Engineer: The target is a Fur family transcriptional regulator, the peroxide stress response regulator from Archaea.

Target sequence: MISSENLESSIINTFRNSGYRATPQRIAISKYVLSSRQHPTAQRAYLEVKKEHPTVSLATIYTTIKILKDSGLILELNMPRGQTRFDPNIEPHAHLLCLKCGSIRDWMDPIMPELIARVSDEANFTVIGSSLDLKGICERCEKRGESPAKGQSQASRAEASQ

Starting nanobody, numbered sequentially rather than by an antibody scheme: EVQLVESGGGVVQPGRSLRLSCAASGFTIKYYGMHWVRQAPGKGLEWIGNIFANGVTFYNPSLKSLVTISRDDSTNTLYLQMNSLRAEDTAIYYCARGFYLPATGRFYFDYWGKGTLVTVSS

The two are predicted to dock like this:
Amino acid sequence: MISSENLESSIINTFRNSGYRATPQRIAISKYVLSSRQHPTAQRAYLEVKKEHPTVSLATIYTTIKILKDSGLILELNMPRGQTRFDPNIEPHAHLLCLKCGSIRDWMDPIMPELIARVSDEANFTVIGSSLDLKGICERCEKRGESPAKGQSQASRAEASQ
Amino acid sequence: EVQLVESGGGVVQPGRSLRLSCAASGFTIKYYGMHWVRQAPGKGLEWIGNIFANGVTFYNPSLKSLVTISRDDSTNTLYLQMNSLRAEDTAIYYCARGFYLPATGRFYFDYWGKGTLVTVSS
């Protein structure tokens, strides 16, 4: 749906409307962050962009990300630990945070904007923003925790009670 | 019930401008990603652009500078302004409600309008 060409065009327009030049480095940074499915940190963006733009600086990374945030193209994630992460998914959605491995997964559901609309109407409250973090244990971490102990010779309790 | 109804299509001469409307009901448009998509005769679907819930717009680069997407939250209506129309802009124009799927990097359209035909001919 949104192709690399559509994304680059929108990036260039954003910088121009914000009063900045759309330099090759700024475009590359923005393309990485806006197309990433990994909720990148600024450090990750720096390492990836430096592969094709060896002269890029951390300062350029941070200033570019700030322009993207101020323009409404990305969100900053509230992380319980670690570096700030960025989310190019700017529609109302939930984050599924695994407490064991630290993975973050987006969950898109029409109920999110429906809830916002209902709250706005029923509470007579203008909703400007929202976030929903669901903390739990992902399927991978659940399966790892269900592995039986090696070398057991006696009957054990049912592993389903894990 | 979610409904999307396009209007404003018709026959128009090359070089002219046209504004299409999409009236939405059953949901509040400003909380959703909204899209325009077109299908020329004998062709596949071509994405024109979108407006995100926060008002940011993205456009197909082949159509940039020729189209503008906007919405009026007070009337729950999405608009597509098209300028300098050409014969190749002849198509059925659809509005669609969609959301971003981060795992795939794609939009998913859950509701579509019936479309409005635009014919550009001299």
């Amino acid at each position: 749906m949104i192709s690399s060409e559509n994304l680059e065009s929108s990036i260039i327009n954003t910088f121009r409307n914000s009063g900045y030049r759309a330099t090759p480095q700024r475009i590359a940074i923005s393309k990485y962050v806006l197309s990433s499915r990994q909720h990148p940190t600024a450090q990750r963006a720096y390492l990836e962009v430096k592969k094709e733009h060896p002269t890029v600086s951390l300062a350029t990374i941070y200033t570019t990300i700030k322009i993207l945030k101020d323009s409404g193209l990305i969100l900053e994630l509230n992380m319980p630990r670690g570096q700030t992460r960025f989310d190019p998914n700017i529609e109302p959605h939930a984050h599924l945070l695994c407490l064991k491995c630290g993975s973050i997964r987006d969950w898109m559901d029409p109920i999110m904007p429906e809830l916002i609309a209902r709250v706005s109407d029923e509470a007579n409250f203008t909703v400007i923003g929202s976030s929903l973090d669901l903390k739990g244990i992902c399927e991978r971490c659940e399966k790892r925790g269900e592995s039986p102990a090696k070398g057991q010779s006696q009957a054990s309790r049912a592993e389903a009670s894990q | 019930e979610v409904q999307l109804v396009e209007s404003g299509g018709g026959v128009v001469q090359p070089g002219r401008s046209l504004r299409l409307s999409c009236a939405a009901s059953g949901f509040t448009i400003k909380y959703y990603g909204m899209h325009w998509v077109r299908q020329a005769p004998g062709k596949g679907l071509e994405w024109i652009g979108n407006i995100f819930a926060n008002g940011v717009t993205f456009y197909n680069p082949s159509l940039k500078s020729l189209v503008t997407i906007s919405r009026d939250d007070s009337t729950n209506t999405l608009y597509l302004q098209m300028n300098s129309l050409r014969a190749e802009d002849t198509a059925i124009y659809y509005c669609a409600r969609g959301f971003y799927l981060p795992a795939t990097g794609r939009f998913y359209f859950d509701y579509w309008g019936k479309g409005t035909l635009v014919t550009v001919s001299s």

Analyst: Every structure and binding effect we discuss is computed, not measured.

Engineer: What does Y32F do in the binder's CDR1?

Analyst: It ranks higher and becomes the template. Tyr32 rests against target Pro113, while Phe32 reaches Pro110 as well. A ring without the hydroxyl may suit these nonpolar prolines better. The gain comes although binder Trp47 leaves target Asn6 and binder Ala53 loses its backbone hydrogen bond to target Glu91.

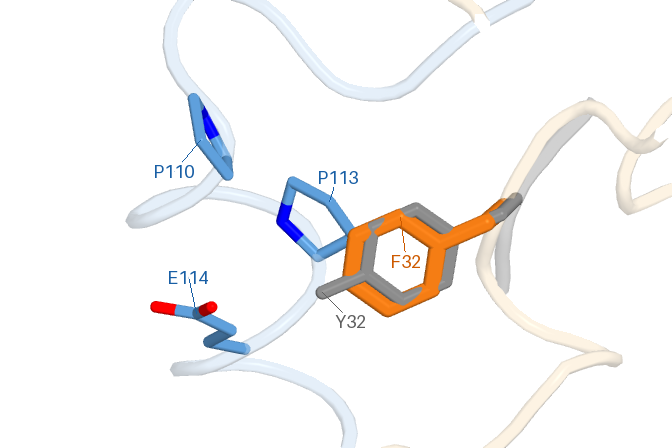
Y32F, with the old side chain gray, the new one orange, and target Pro110, Pro113 and Glu114 blue. Throughout, dashed lines are the polar contacts of just the one model drawn; some don't hold up in repeat predictions, and the text doesn't count them.

Engineer: How about R97L+G105A in CDR3?

Analyst: Computed binding goes down sharply. In the template, Arg97 only grazes target Pro110 and Glu114, and Gly105 grazes target Met1, Ile2 and Arg37. The mutant cannot be placed reliably. Losing a positive charge near the glutamate or restricting the loop could matter, but the effects cannot be separated.

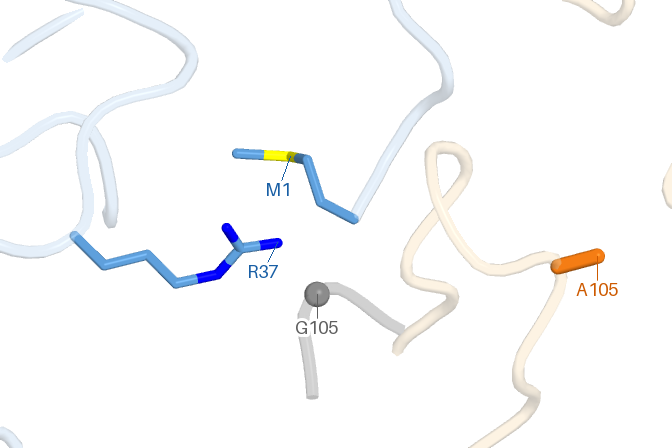
G105A laid onto the template's pose, near target Met1 and Arg37.

Engineer: And F32R+F58A, across CDR1 and CDR2?

Analyst: A large predicted loss, with no dependable binding position. Phe32 had covered target Pro110 and Pro113, and binder Phe58 had met target Ile2, Leu7, Ser10 and Leu73. Both mutations remove a ring from a mostly nonpolar surface, so either could be responsible.

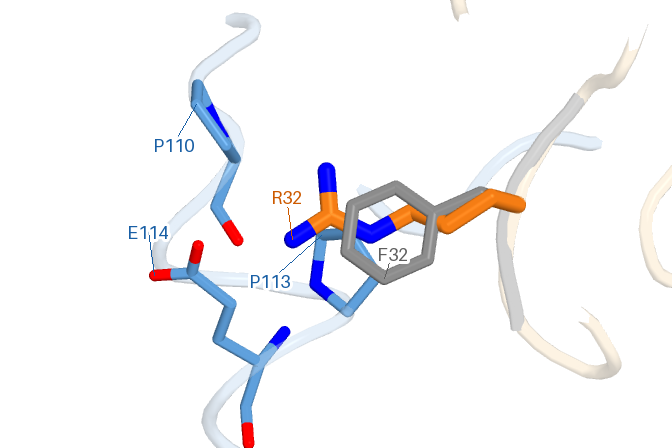
F32R laid onto the template's pose, beside target Pro110, Pro113 and Glu114.

Engineer: What happens with F99K in CDR3?

Analyst: It ranks lower. Phe99 lies against target Met108 and Pro110, whereas lysine keeps only Met108. A flexible, charged chain probably covers this nonpolar patch less well, and a new contact between binder Ala103 and target Ser35 does not compensate.

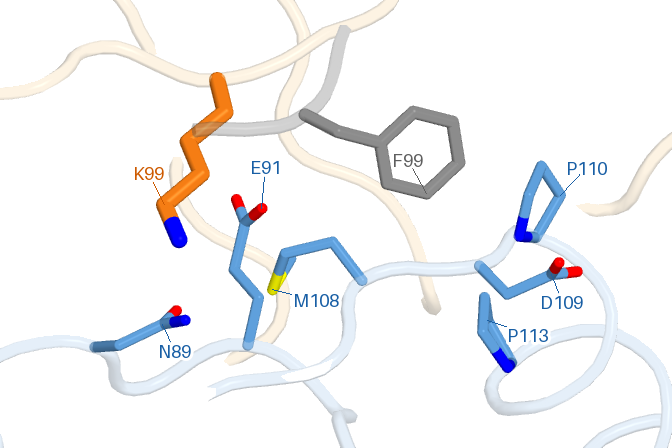
F99K among target residues including Met108, Pro110 and Pro113.

Engineer: What about F52T in CDR2?

Analyst: That mutant ranks far lower. Phe52 sits against target Ile90 and Glu91, and with threonine no convincing complex emerges. The small polar side chain probably cannot fill the space the ring occupied.

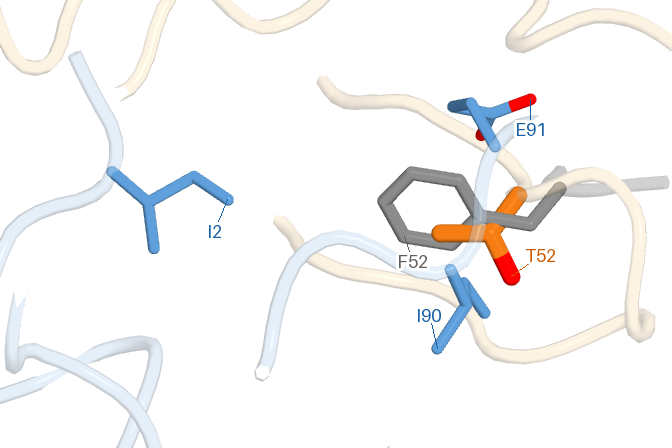
F52T with target Ile2, Ile90 and Glu91.

Engineer: How does Y31G+T104H fare, in CDR1 and CDR3?

Analyst: Computed binding goes down, and the binder's placement becomes uncertain. Tyr31 had contacted target Pro113, Ile116 and Ala117 and hydrogen-bonded to Ser120, while binder Thr104 only brushed target Arg37. Removing the ring looks costly, but the histidine may contribute too.

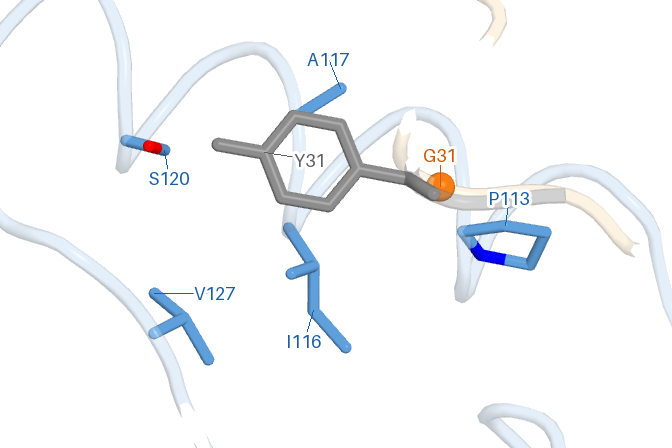
Y31G facing target Pro113, Ile116, Ala117, Ser120 and Val127.

Engineer: And N54V+G98N, in CDR2 and CDR3?

Analyst: It brings a large predicted loss and no reliable pose. Valine cannot reproduce the side-chain hydrogen bond from Asn54 to the backbone of target Gly72. Binder Gly98 just skims target Glu91, and a side chain there might crowd the loop. This pair alone cannot apportion the loss.

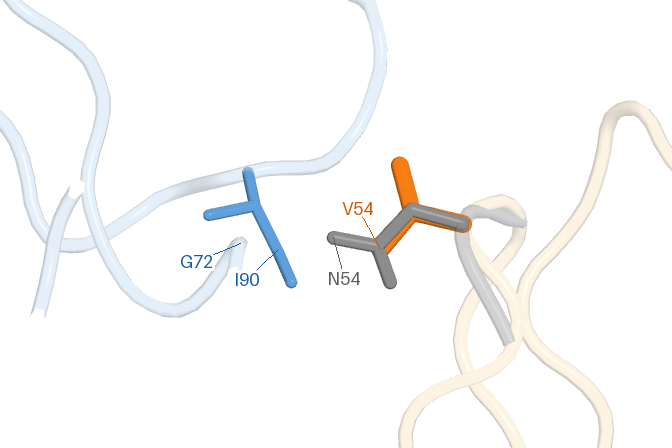
N54V laid onto the template's pose, near target Gly72 and Ile90.

Engineer: What does N54T do by itself?

Analyst: It also ranks far lower, again without a trustworthy pose, so changing this position is enough for a large loss. Threonine can form hydrogen bonds, but like valine it is short and branched close to the backbone. Reaching target Gly72 probably takes asparagine's length and geometry.

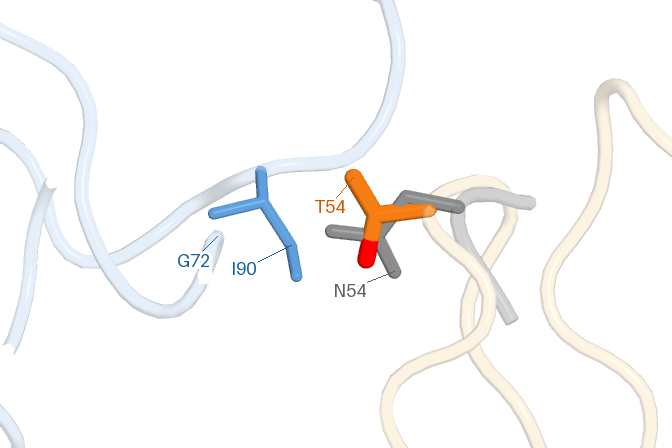
N54T beside target Gly72 and Ile90.

Engineer: What about Y59Q+F107P, in CDR2 and CDR3?

Analyst: Computed binding goes up, and both mutations join the template. Binder position 59 hardly meets target Asn6 before or after. Phe107 touched target Ile2, while Pro107 touches Met1. Binder Leu101 and Pro102 also gain contacts with target Met108 and Asn89, respectively. Proline may reshape CDR3 favorably, though neither mutation can be credited alone.

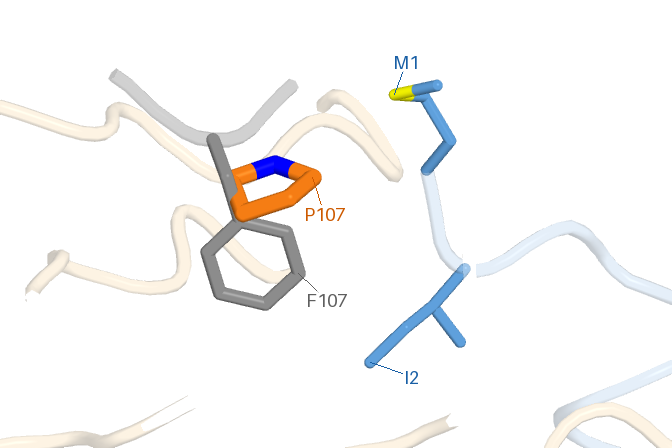
F107P next to target Met1 and Ile2.

Engineer: How does F52L compare with that template?

Analyst: It is a predicted loss. Leucine keeps the contacts with target Ile90 and Glu91, but the binder shifts and its Phe58 leaves target Ile2 and Leu7. Together with the threonine result, this suggests that nonpolar bulk helps here and a flat ring seats the binder best.

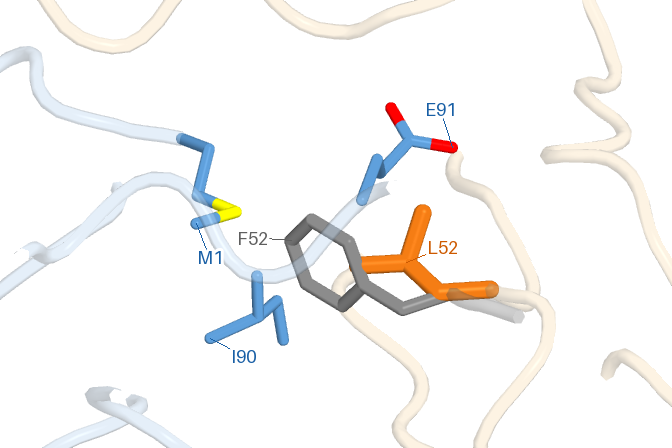
F52L with target Met1, Ile90 and Glu91.

Engineer: And F99V?

Analyst: It ranks lower. In this template Phe99 spans target Met108, Asp109, Pro110 and Pro113, whereas valine scarcely reaches Pro110. Binder Tyr100 picks up target Met108, but the contacts recently gained by binder Leu101 and Pro102 disappear. Being nonpolar seems insufficient without the ring's reach.

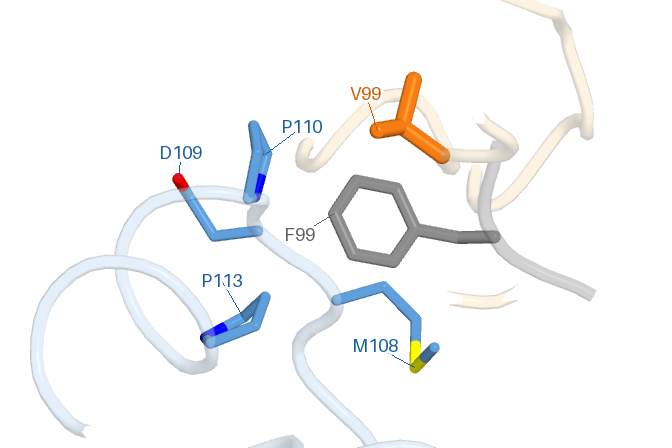
F99V facing target Met108, Asp109, Pro110 and Pro113.

Engineer: What comes of P102I in CDR3?

Analyst: A large predicted gain, making this the template. Pro102 touched target Asn89, while isoleucine settles against target Leu34 and Ile90 as the binder repositions. Binder Tyr100 gains a backbone hydrogen bond to target Glu91, and binder Tyr31 and Ala103 gain packing against target Ser120 and Ser35, respectively. Binder Phe58 gives up target Ile2. The branched side chain plausibly suits its nonpolar neighbors, and removing proline may also let the loop adjust.

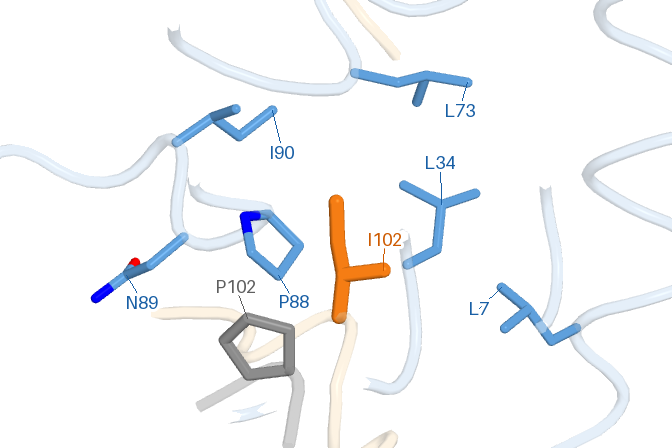
P102I among target residues including Leu34, Asn89 and Ile90.

Engineer: What does Y31H do in CDR1?

Analyst: Computed binding is about unchanged, and the template keeps tyrosine. Histidine retains target Ile116 and Ala117 but loses Val127 and Ser120, including the hydrogen bond. Those extra contacts appear dispensable when a ring still lies against this target helix.

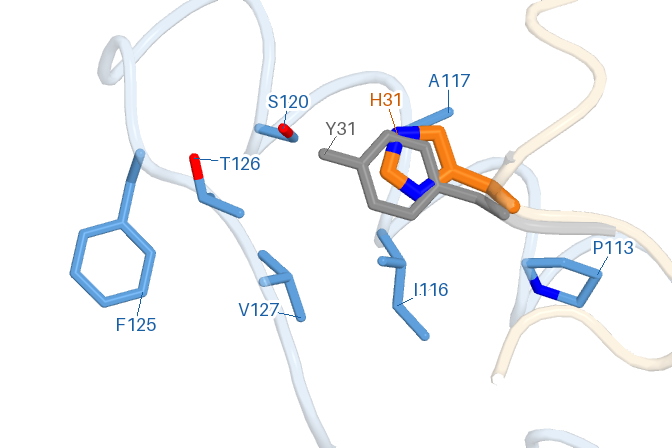
Y31H near target residues including Ile116, Ala117, Ser120 and Val127.

Engineer: And T104G in CDR3?

Analyst: It ranks far lower. Thr104 only brushes target Arg37, glycine makes no consistent contact, and binder Asp110 loses target Pro110. These contacts do not explain so large a loss. Threonine may help maintain the loop's shape.

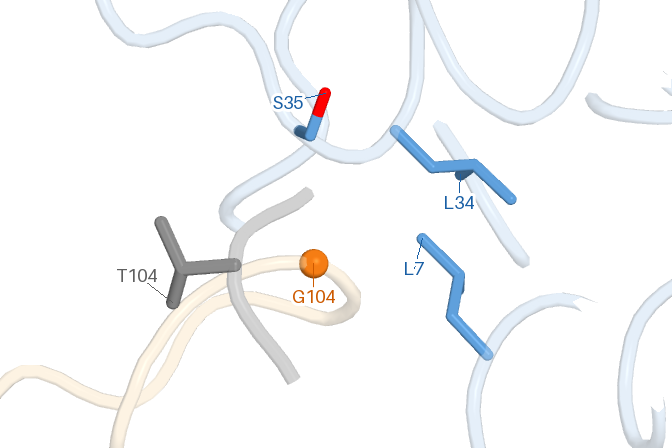
T104G with the old binder laid onto the new pose, near target Leu7, Leu34 and Ser35.

Engineer: How about V56I in CDR2?

Analyst: It ranks about level, so valine stays. Val56 contacts target Gly72, and isoleucine extends to Leu73 too. There seems to be room for the extra carbon, but little reward.

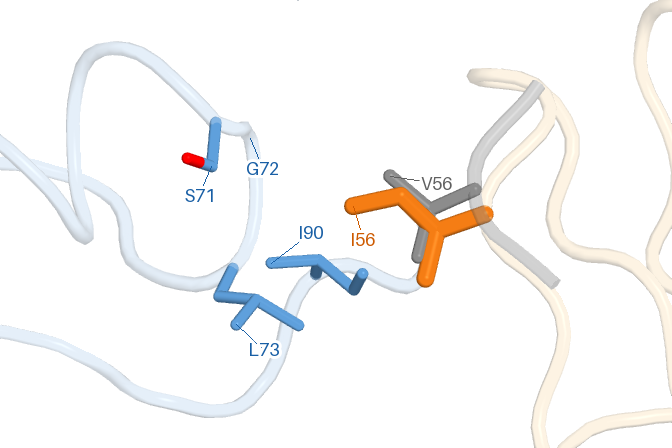
V56I beside target Ser71, Gly72, Leu73 and Ile90.

Engineer: What happens with F99M?

Analyst: Computed binding goes down steeply. Phe99 now covers target Glu91, Met108, Asp109, Pro110 and Pro113, and methionine retains only Glu91 and Met108. Binder Asp110 loses target Pro110, although binder Ala103 gains target Arg37. A flexible nonpolar chain apparently cannot replace an aromatic face against the prolines.

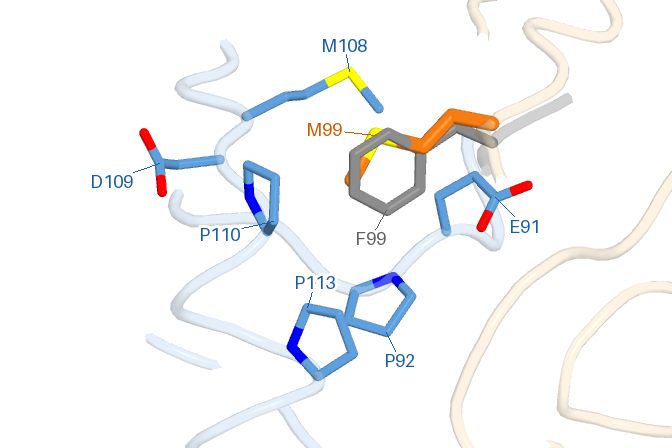
F99M among target residues including Glu91, Met108, Pro110 and Pro113.

Engineer: And A103L+P107Y, both in CDR3?

Analyst: A large predicted loss. Leu103 loses alanine's contact with target Ser35 and finds no stable partner, while Tyr107 only grazes target Ile2, where proline had rested. Binder Val56 gains target Leu73, but packing is lost between binder Tyr31 and target Ser120 and between binder Phe99 and target Pro113. The backbone hydrogen bond from binder Tyr100 to target Glu91 also goes. Added bulk at either position may displace the loop.

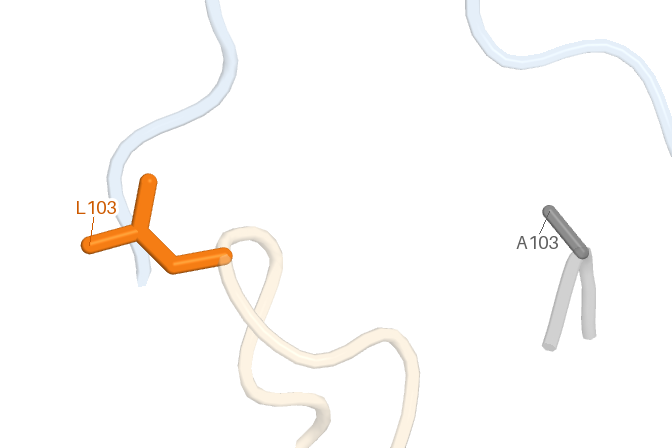
A103L with the old binder laid onto the new pose and no target residue close enough to draw.

Engineer: What about F99H+A103N?

Analyst: The mutant ranks far lower. His99 keeps only target Met108 from phenylalanine's patch. Asn103 extends alanine's contact with target Ser35 to Ser36 and Arg37, and hydrogen-bonds to the backbone at Leu34 and Ser36. Other contacts appear too, including a backbone hydrogen bond from binder Ala53 to target Glu91. However, target Glu114 loses both binder Phe32 and its salt bridge with binder Arg97. The loss fits the other replacements of Phe99, though Asn103 may share responsibility.

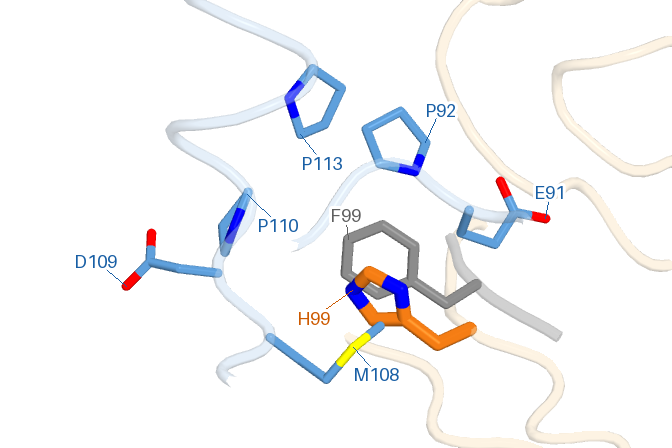
F99H among target residues including Glu91, Met108, Pro110 and Pro113.

Engineer: Which design is best overall?

Analyst: The one carrying Y32F+Y59Q+P102I+F107P. It ranks far higher than the start, and its interface is predicted with confidence.

Final sequence: EVQLVESGGGVVQPGRSLRLSCAASGFTIKYFGMHWVRQAPGKGLEWIGNIFANGVTFQNPSLKSLVTISRDDSTNTLYLQMNSLRAEDTAIYYCARGFYLIATGRPYFDYWGKGTLVTVSS

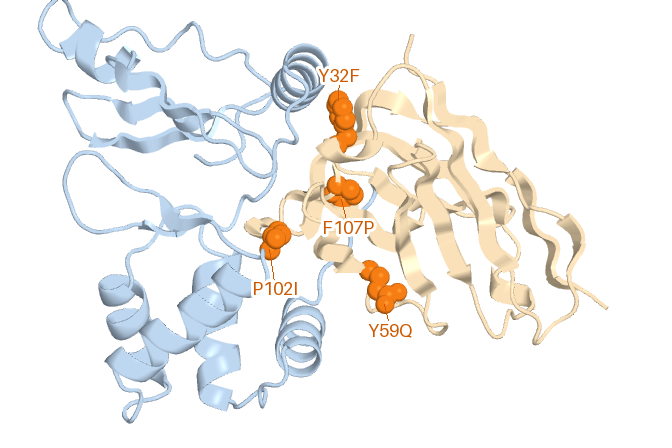
The final complex, with the target pale blue, the binder pale orange and side chains that differ from the start as orange spheres.

Engineer: What does this target want from a binder?

Analyst: The predictions favor nonpolar side chains of particular shapes: Ile102 against target Leu34 and Ile90, Phe99 across target Met108, Pro110 and Pro113, Phe52 against target Ile90 and Glu91, and Phe32 beside target Pro113. They also favor binder Asn54 for its hydrogen bond to the backbone of target Gly72. In the best model, target Glu91 bonds to the backbone of binder Tyr100, and target Glu114 pairs with binder Arg97.

On the binder, keeping Phe58, Gln59, Arg97, Ala103 and Pro107 is supported only by paired mutations, while histidine at 31 and isoleucine at 56 are tolerated. The predictions argue against replacing phenylalanine at 52 or 99, even with a nonpolar chain, against a short branched residue at 54, and against glycine at 104, however little that position touches the target.